# Binder Residues and Predicted Affinity for a DUF3305 Domain

The target was a DUF3305 domain-containing protein from Alphaproteobacteria, and the binder was an 86-residue minibinder.

Target sequence: MSQLCKMGRARKRDEGAAMTADATMPVGIVIERRASDHPWQDATWAPVAVIPHAGPVDAPRLLVEDGTRTQFHVATLPLELFRGETEGYSLNLSQAEPVVYVVLRPDDEADSGLKAFLATVCPFEASSYVESGDEITQGVAMPDEVNAWLSQFVDTHHKEEPFKKRKNTKQRSEQSWTRPRGRFGQVGGE

Starting binder sequence: NFFERFEELLERIRKYASDKQYKRFRKRYIFLKLQYKLYGGKIASKAFIEQLYEFRNNLREYLSGDAEELLKIVEELIEEVEAENQ

Modelled complex:
Amino acid sequence: MSQLCKMGRARKRDEGAAMTADATMPVGIVIERRASDHPWQDATWAPVAVIPHAGPVDAPRLLVEDGTRTQFHVATLPLELFRGETEGYSLNLSQAEPVVYVVLRPDDEADSGLKAFLATVCPFEASSYVESGDEITQGVAMPDEVNAWLSQFVDTHHKEEPFKKRKNTKQRSEQSWTRPRGRFGQVGGE
Amino acid sequence: NFFERFEELLERIRKYASDKQYKRFRKRYIFLKLQYKLYGGKIASKAFIEQLYEFRNNLREYLSGDAEELLKIVEELIEEVEAENQ
């Protein structure tokens, strides 16, 4: 398991000791500027896509421009996988529309006022940035190539445990006030 | 509020679930909160509703008859989400 997972809590990557990924893929981060419907409101920016196996960029590269929105490839980041995060990866893949989570940070030097900081497919890692409130975190559609790569990683490293409980639990729960604590922690022939 | 009631539900689940099962229910809750945040603070997003139904299905399969109060709490939470989706 990665050290992030072994600690049992979400943690920002710029805290603590460096971690070595078990697999990595470079992904291009695409952000979109949308014009406001009202002239007194500023344009908005959001991540909208990632590009698998993208090359590096040294400045934002225009990809799409159509009267109301403009898209840029602004950075290429490593999308890193850790054996300890496979439960999160499996949950992500179980969605009807799996996502890549993109984290943006404030950056006064960027025209958007934002820089791409992180791409991750682990919802627990993404949640740590949402909880802090300092970053912008959004999910974008997971490209098919990322889905295939992630699915193979999960198939290789993930051990799924069933949710099902033992059937004999029912006969004890009707009188919970008469049983000692730790009814699920007891050893016995149930 | 919605997530406070969910935290209370998780604490009650802790009394019936093994440590491993509780951890899995709690991780599903973290995922639900993330969906809420990502969809602009709406509990009626498609992704949120689907995961809440899955939470109920897992809980229903786990619960015995004397833990029906937990299922009622989940059903109340689901009703709130479904009302928002109208």

All structures and binding effects described here were computed; none was measured in the laboratory.

## 1. Trial 1: Y16K/R24Y/R28L/G41N

The first trial combined Y16K in helix 1, R24Y and R28L in helix 2, and G41N in a loop. Once these were introduced, the interaction between binder and target was predicted to weaken, and the starting design remained the baseline.

Binder Arg24 had formed a salt bridge with target Glu160, hydrogen-bonded to the backbone of target Glu161 and Pro162, and packed against target Phe163. Its replacement, Tyr24, contacted only target Lys164. Leu28 kept the contact with target Leu91 that Arg28 had made, while positions 16 and 41 had no steady target contact in either design. The uncharged tyrosine could not replace the salt bridge, which may have contributed to the loss, although the four mutations were not separated.

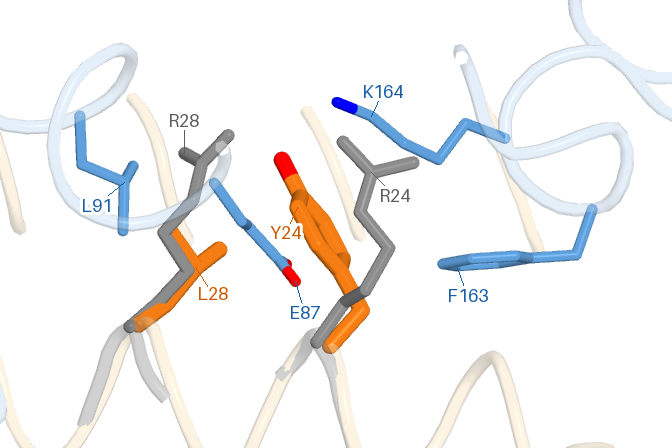
Close-up of R24Y and R28L, with the old binder laid onto the new pose: old side chains gray, new ones orange, and target residues Glu87, Leu91, Phe163 and Lys164 blue. Dashes in these pictures mark polar contacts in a single prediction; some don't hold up in repeat predictions, and the text doesn't count them.

## 2. Trial 2: Q21V/R24G/F31L/A47K

This trial placed Q21V, R24G and F31L in helix 2 and A47K in helix 3. The computed verdict was a large loss, and the starting design was retained.

In the baseline, binder Gln21 hydrogen-bonded to the backbone of target Phe163, Arg24 made the polar contacts described above, and Phe31 packed against target Gln95 and Pro123. Ala47 had no steady contact. The variant gave no reliable bound arrangement, so its new contacts could not be read. Glycine has no side chain with which to replace those of Arg24, a plausible part of the loss, but the effect of each mutation remained unresolved.

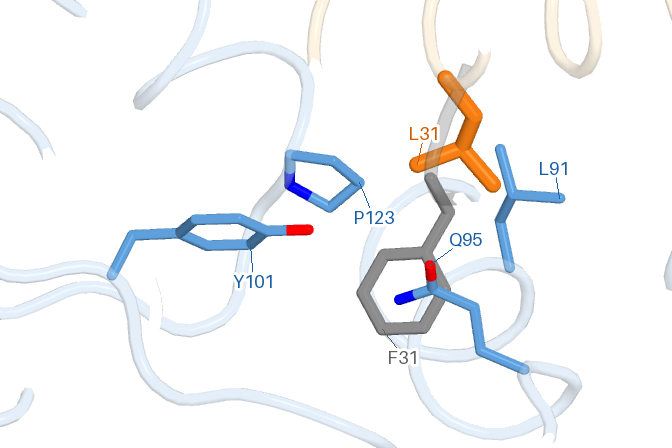
Close-up of F31L, with target residues Leu91, Gln95, Tyr101 and Pro123.

## 3. Trial 3: F31T/K37Y/E61Y/D66K

Here F31T and K37Y altered helix 2, E61Y altered helix 3, and D66K altered a loop. The combination was predicted to bind much more weakly than the baseline, which again stood.

Before mutation, binder Phe31 packed against target Gln95 and Pro123, Lys37 against target Val130, and Glu61 against target Lys164. Asp66 had no steady contact. No trustworthy pose emerged for the variant. Threonine is smaller and more polar than phenylalanine, so reduced apolar packing at position 31 may have mattered; the changes at 37, 61 and 66 could equally have contributed.

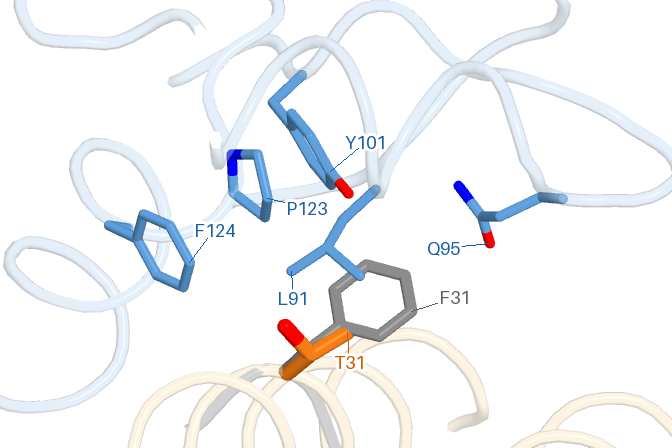
Close-up of F31T, with the variant laid onto the earlier design's pose and target residues Leu91, Gln95, Tyr101, Pro123 and Phe124.

## 4. Trial 4: A47N

A single mutation, A47N, was made in helix 3. With it in place, the binder was predicted to outperform the baseline, and it became the new baseline.

Binder Ala47 had made no steady contact with the target. Asn47 hydrogen-bonded through its side chain to the backbone of target Ala96. The pose also shifted, and the unchanged binder Gln51 gained a hydrogen bond to target Ser94. Asparagine carries a polar side-chain group that alanine lacks, which probably explains the new bond at position 47. As the only mutation, A47N could be credited with the predicted gain, including any benefit from the shift in pose.

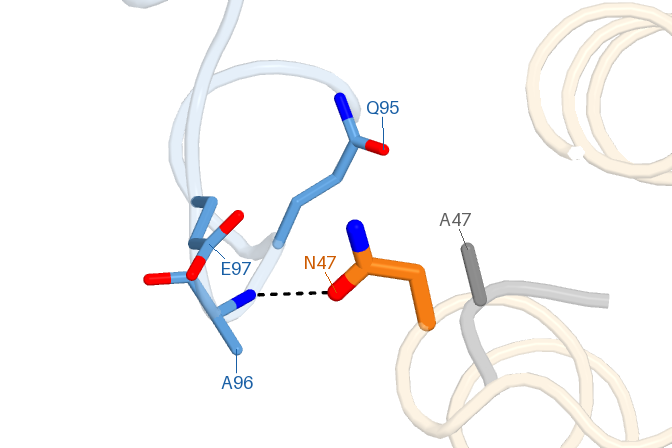
Close-up of A47N, with target residues Gln95, Ala96 and Glu97.

## 5. Trial 5: K37M/N58V

K37M in helix 2 was paired with N58V in helix 3. Computed binding for the pair was about equal to that of the baseline, and the A47N design was kept.

Despite a shift in pose, the local contacts persisted. Both Lys37 and its replacement Met37 packed against target Val130, and both Asn58 and Val58 packed against target Phe163. The retained packing is consistent with the unchanged prediction. Neither the charge of Lys37 nor the polarity of Asn58 therefore appeared essential, although opposing effects of the two mutations could not be excluded.

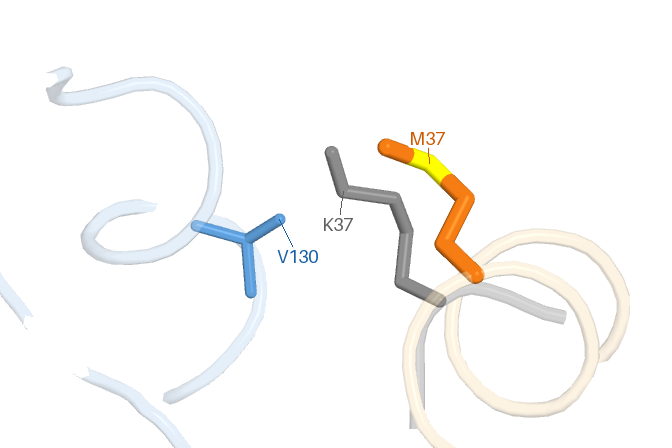
Close-up of K37M, with the old binder laid onto the new pose and target residue Val130.

## 6. Trial 6: R28H/L38I

Two helix 2 residues were changed together, by R28H and L38I. Once they were introduced, the interaction was predicted to weaken greatly, and the mutations were not carried forward.

In the baseline, binder Arg28 packed against target Leu91 and Phe163; His28 retained only the Leu91 contact. Leu38 had packed against target Tyr101, whereas Ile38 made only marginal contact with Tyr101, Thr137 and Gly139. Binder Tyr62 also lost its contact with target Lys165 as the pose shifted. The weakened apolar packing at position 38 may have contributed, but R28H was present too, so the loss could not be assigned to either mutation.

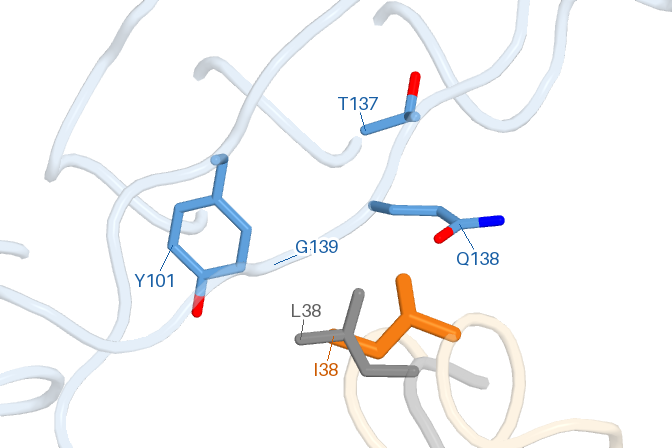
Close-up of L38I, with target residues Tyr101, Thr137, Gln138 and Gly139.

## 7. Trial 7: R28Y/Q35S

R28Y and Q35S were both placed in helix 2. The predicted verdict was a loss, and the baseline was unchanged.

Tyr28 kept the packing of Arg28 against target Leu91 but not that against target Phe163. At position 35, binder Gln35 had hydrogen-bonded to target Gln95, while Ser35 made only slight contact with it. The pose shifted, and binder Glu61 lost its contact with target Lys164. Serine's shorter side chain offers a reasonable explanation for the lost hydrogen bond, though not a separate measure of its importance.

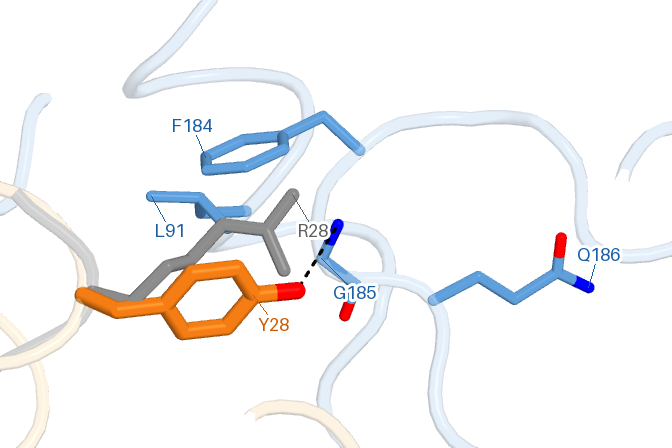
Close-up of R28Y, with the old binder laid onto the new pose and target residues Leu91, Phe184, Gly185 and Gln186.

## 8. Trial 8: R24E/K27Y/L34I/D66V

This combination comprised R24E, K27Y and L34I in helix 2 and D66V in a loop. Its predicted effect was a large drop in binding, and the A47N design remained the baseline.

Binder Arg24 had hydrogen-bonded to the backbone of target Glu161 and Pro162 and packed against target Glu161 and Phe163. Lys27 had formed a salt bridge with target Glu87 and packed against target Phe124. Leu34 had packed against target Tyr101, Pro123 and Ser127, and Asp66 had formed a salt bridge with target Lys165. The variant had no dependable pose. Losing the charges at positions 27 and 66 that paired with the target may have been costly, but the individual effects were unknown.

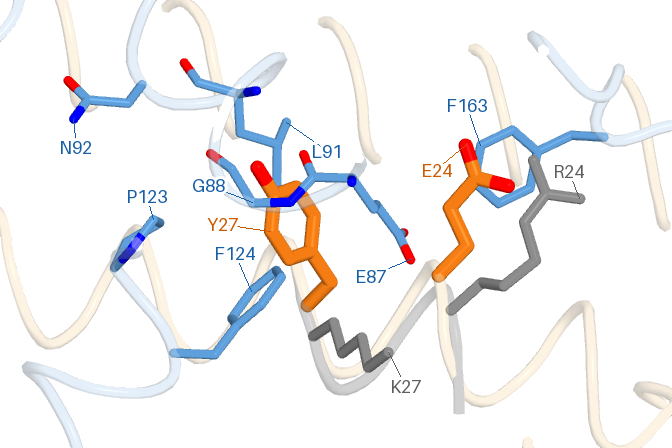
Close-up of K27Y and R24E, with the variant laid onto the earlier design's pose and target residues Glu87, Gly88, Leu91, Asn92, Pro123, Phe124 and Phe163.

## 9. Trial 9: K20R/L34R/Q35R/L38K

All four mutations, K20R, L34R, Q35R and L38K, lay in helix 2. With them in place, the binder was predicted to fall far below the baseline, which was retained.

Binder Lys20 had formed a salt bridge with target Glu161, and Gln35 had hydrogen-bonded to target Gln95. Leu34 had packed against target Tyr101, Pro123 and Ser127, and Leu38 against Tyr101. The model supplied no reliable arrangement for the variant. Introducing positive charges at two leucine positions probably suited the largely apolar surroundings poorly, but the combination did not isolate that effect.

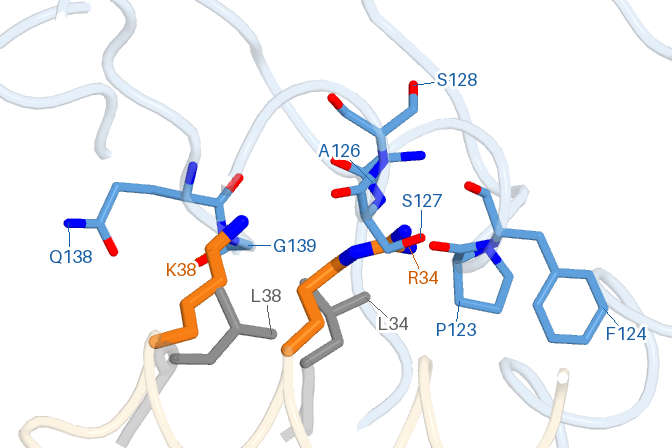
Close-up of L34R and L38K, with the variant laid onto the earlier design's pose and target residues Pro123, Phe124, Ala126, Ser127, Ser128, Gln138 and Gly139.

## 10. Trial 10: K20D

K20D was tested alone in helix 2. Computed binding was likely worse than that of the baseline, and the mutation was not adopted.

Binder Lys20 had formed a salt bridge with target Glu161; Asp20 made no steady target contact. The pose shifted, and three unchanged binder residues lost packing: Arg24 on target Glu161, Glu61 on Lys164 and Tyr62 on Lys165. Replacing a positive charge with a negative one beside an acidic target residue is a plausible cause of the predicted loss.

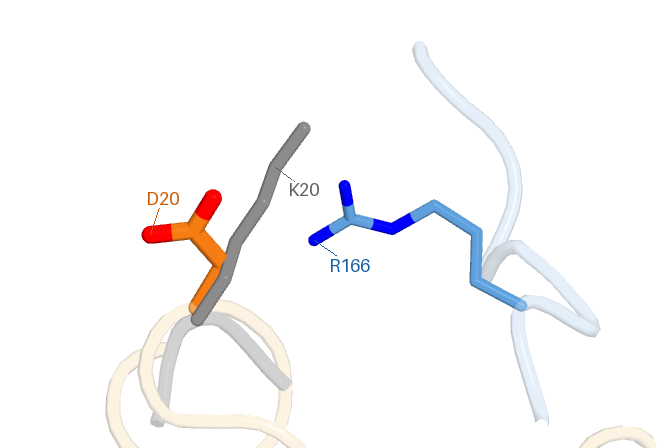
Close-up of K20D, with the old binder laid onto the new pose and target residue Arg166.

## 11. Trial 11: E50K/Q51S

E50K and Q51S changed neighboring positions in helix 3. Once both were introduced, the interaction was predicted to strengthen, and the double mutant became the new baseline.

Binder Glu50 had made only marginal contact with target Ala96, while Lys50 hydrogen-bonded through its side chain to the backbone of target Ser94. Gln51 had itself hydrogen-bonded to Ser94; Ser51 had no steady contact. Binder Glu61 also lost its packing against target Lys164. The new bond from Lys50 may have compensated for the one lost at position 51, but the pair did not reveal whether Q51S helped, hurt or did nothing.

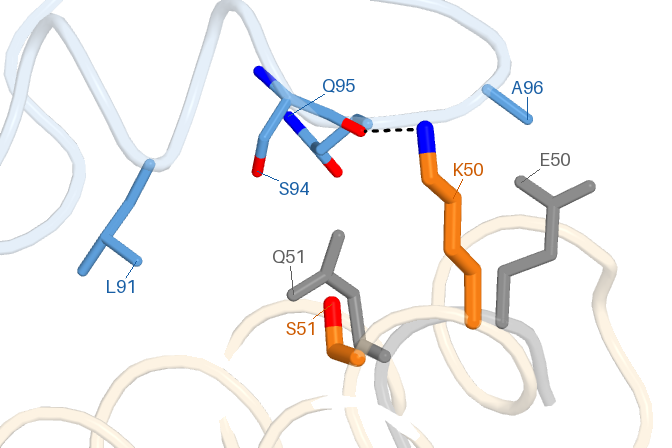
Close-up of E50K and Q51S, with target residues Leu91, Ser94, Gln95 and Ala96.

## 12. Trial 12: K20D

K20D was tested again in helix 2, now on the E50K/Q51S baseline. The computed verdict was a large loss, and that baseline was kept.

As before, binder Lys20's salt bridge with target Glu161 disappeared, and Asp20 found no steady contact. The shifted pose brought binder Lys27 against target Glu87 and Ile30 against target Phe124, yet these additional contacts did not prevent the predicted decline. The loss of favorable charge pairing at position 20 again provided a simple, though inferred, explanation.

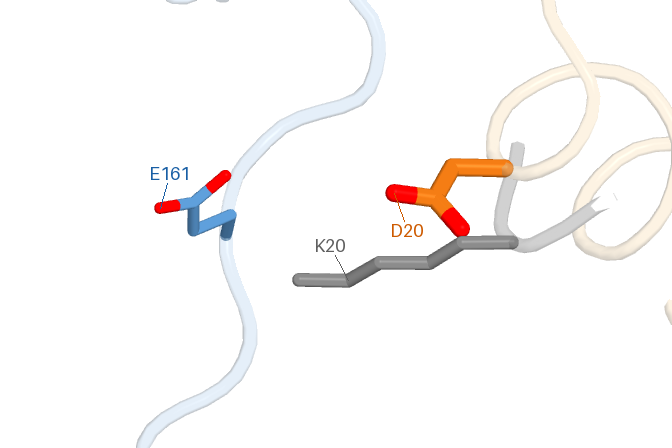
Close-up of K20D, with target residue Glu161.

## 13. Trial 13: K20D/R24F/R28L/F31L

K20D was next combined with R24F, R28L and F31L, all in helix 2. The combination was predicted to bind more strongly than the baseline, and all four mutations were carried forward.

Asp20 lost the salt bridge to target Glu161 and only grazed target Phe163. Phe24 gave up Arg24's backbone hydrogen bonds but packed against target Phe163 and Lys164. Leu28 retained contact with target Leu91, and Leu31 retained packing against target Pro123, although each replaced a residue with more contacts. Since K20D alone had been predicted unfavorable on this same baseline, the other three mutations together appeared to outweigh its cost. Greater apolar character along the helix may have helped, but no single mutation could be credited.

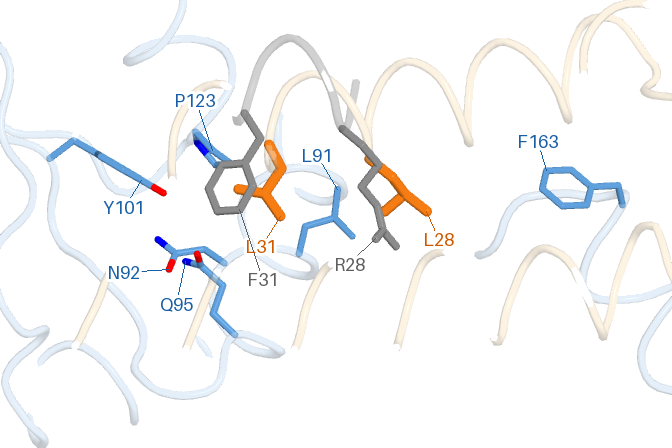
Close-up of F31L and R28L, with target residues Leu91, Asn92, Gln95, Tyr101, Pro123 and Phe163.

## 14. Trial 14: Y39N/L59I

Y39N in helix 2 was joined by L59I in helix 3. With both in place, the binder was predicted to outperform the baseline, and it became the new baseline.

Neither position had a steady target contact before or after mutation. The pose shifted, and binder Tyr62 lost its packing against target Lys167. The modelled contacts therefore did not explain the gain, nor did they show which mutation was responsible.

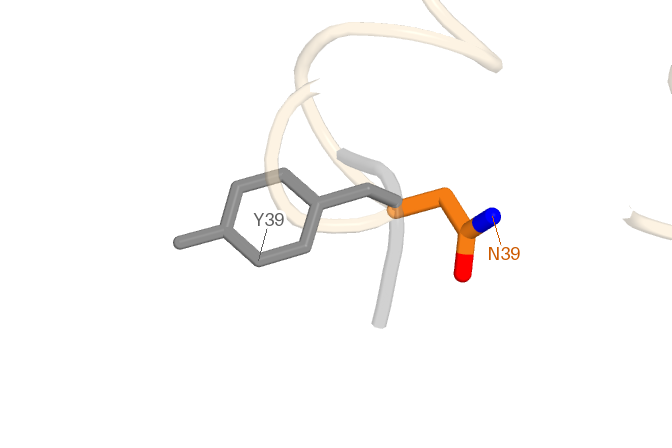
Close-up of Y39N, with the old binder laid onto the new pose and no target residue close enough to be drawn.

## 15. Trial 15: E11Q/S18P/D20N/R26T

The combination contained E11Q in helix 1, S18P in a loop, and D20N and R26T in helix 2. Computed binding was likely worse than that of the baseline, and the Y39N/L59I design was retained.

Positions 11 and 18 had no steady contact in either design. Asp20's slight contact with target Phe163 vanished with Asn20, whereas Thr26 packed against target Leu4 and Met7. Binder Glu7, Leu10 and Tyr29 also reached target Leu4, but binder Leu34 lost its packing against target Val130. That lost apolar contact may have contributed, although the new contacts made the overall cause uncertain.

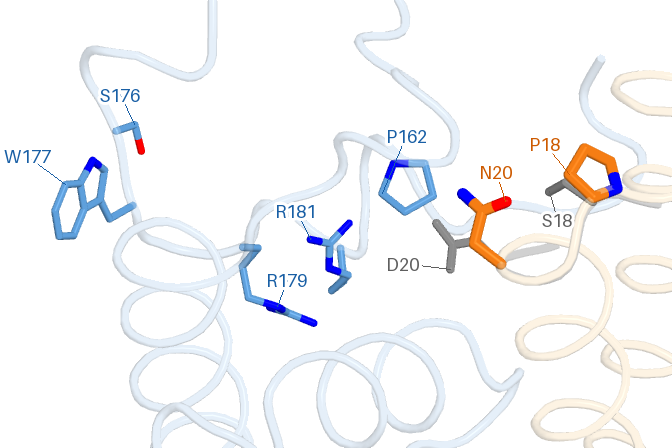
Close-up of D20N and S18P, with target residues Pro162, Ser176, Trp177, Arg179 and Arg181.

## The final design

The overall best was the design adopted in trial 14, predicted to bind far better than the starting design.

Final binder sequence: NFFERFEELLERIRKYASDDQYKFFRKLYILLKLQYKLNGGKIASKNFIKSLYEFRNNIREYLSGDAEELLKIVEELIEEVEAENQ

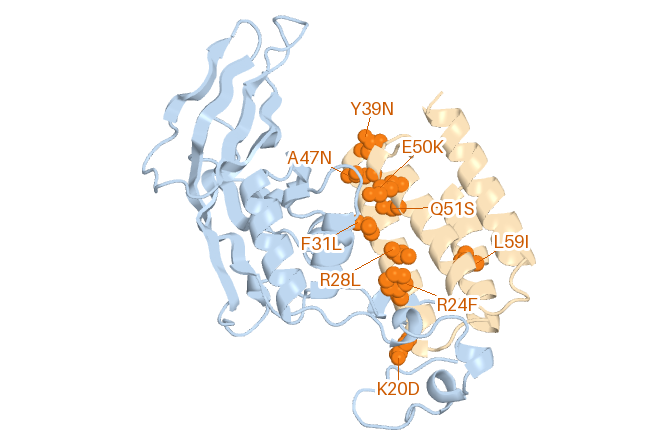
The whole final complex, with the target pale blue, the binder pale orange, and the side chains that differ from the start shown as orange spheres.

## What this target wants from a binder

The predictions favored a mostly apolar helix 2 with a few well-placed polar residues. In the final model, binder Leu34 and Leu38 packed around target Tyr101, while Leu31 and Leu34 met Pro123. Leucine was the best-supported choice at 34 and 38: isoleucine and charged replacements appeared only in losing combinations. Phe24 and Leu28 belonged to a successful combination, but R28L had also appeared in a losing one, so its value depended on context or partners. The same was true of F31L.

Lys27 suited acidic target Glu87, and Gln35 preserved a hydrogen bond to target Gln95. Position 37 appeared more permissive, since K37M accompanied an unchanged prediction. Position 20 required caution: K20D was predicted unfavorable alone on two baselines, yet was accepted alongside three other helix 2 mutations.

Helix 3 favored polar side chains able to reach target residues 94–97. Asn47 had the clearest support, because A47N was tested alone; Lys50 was promising, but its effect was not separated from Q51S. The predictions advised against placing charge at the leucine contacts, removing polar partners without replacement, or judging a design by its number of contacts alone.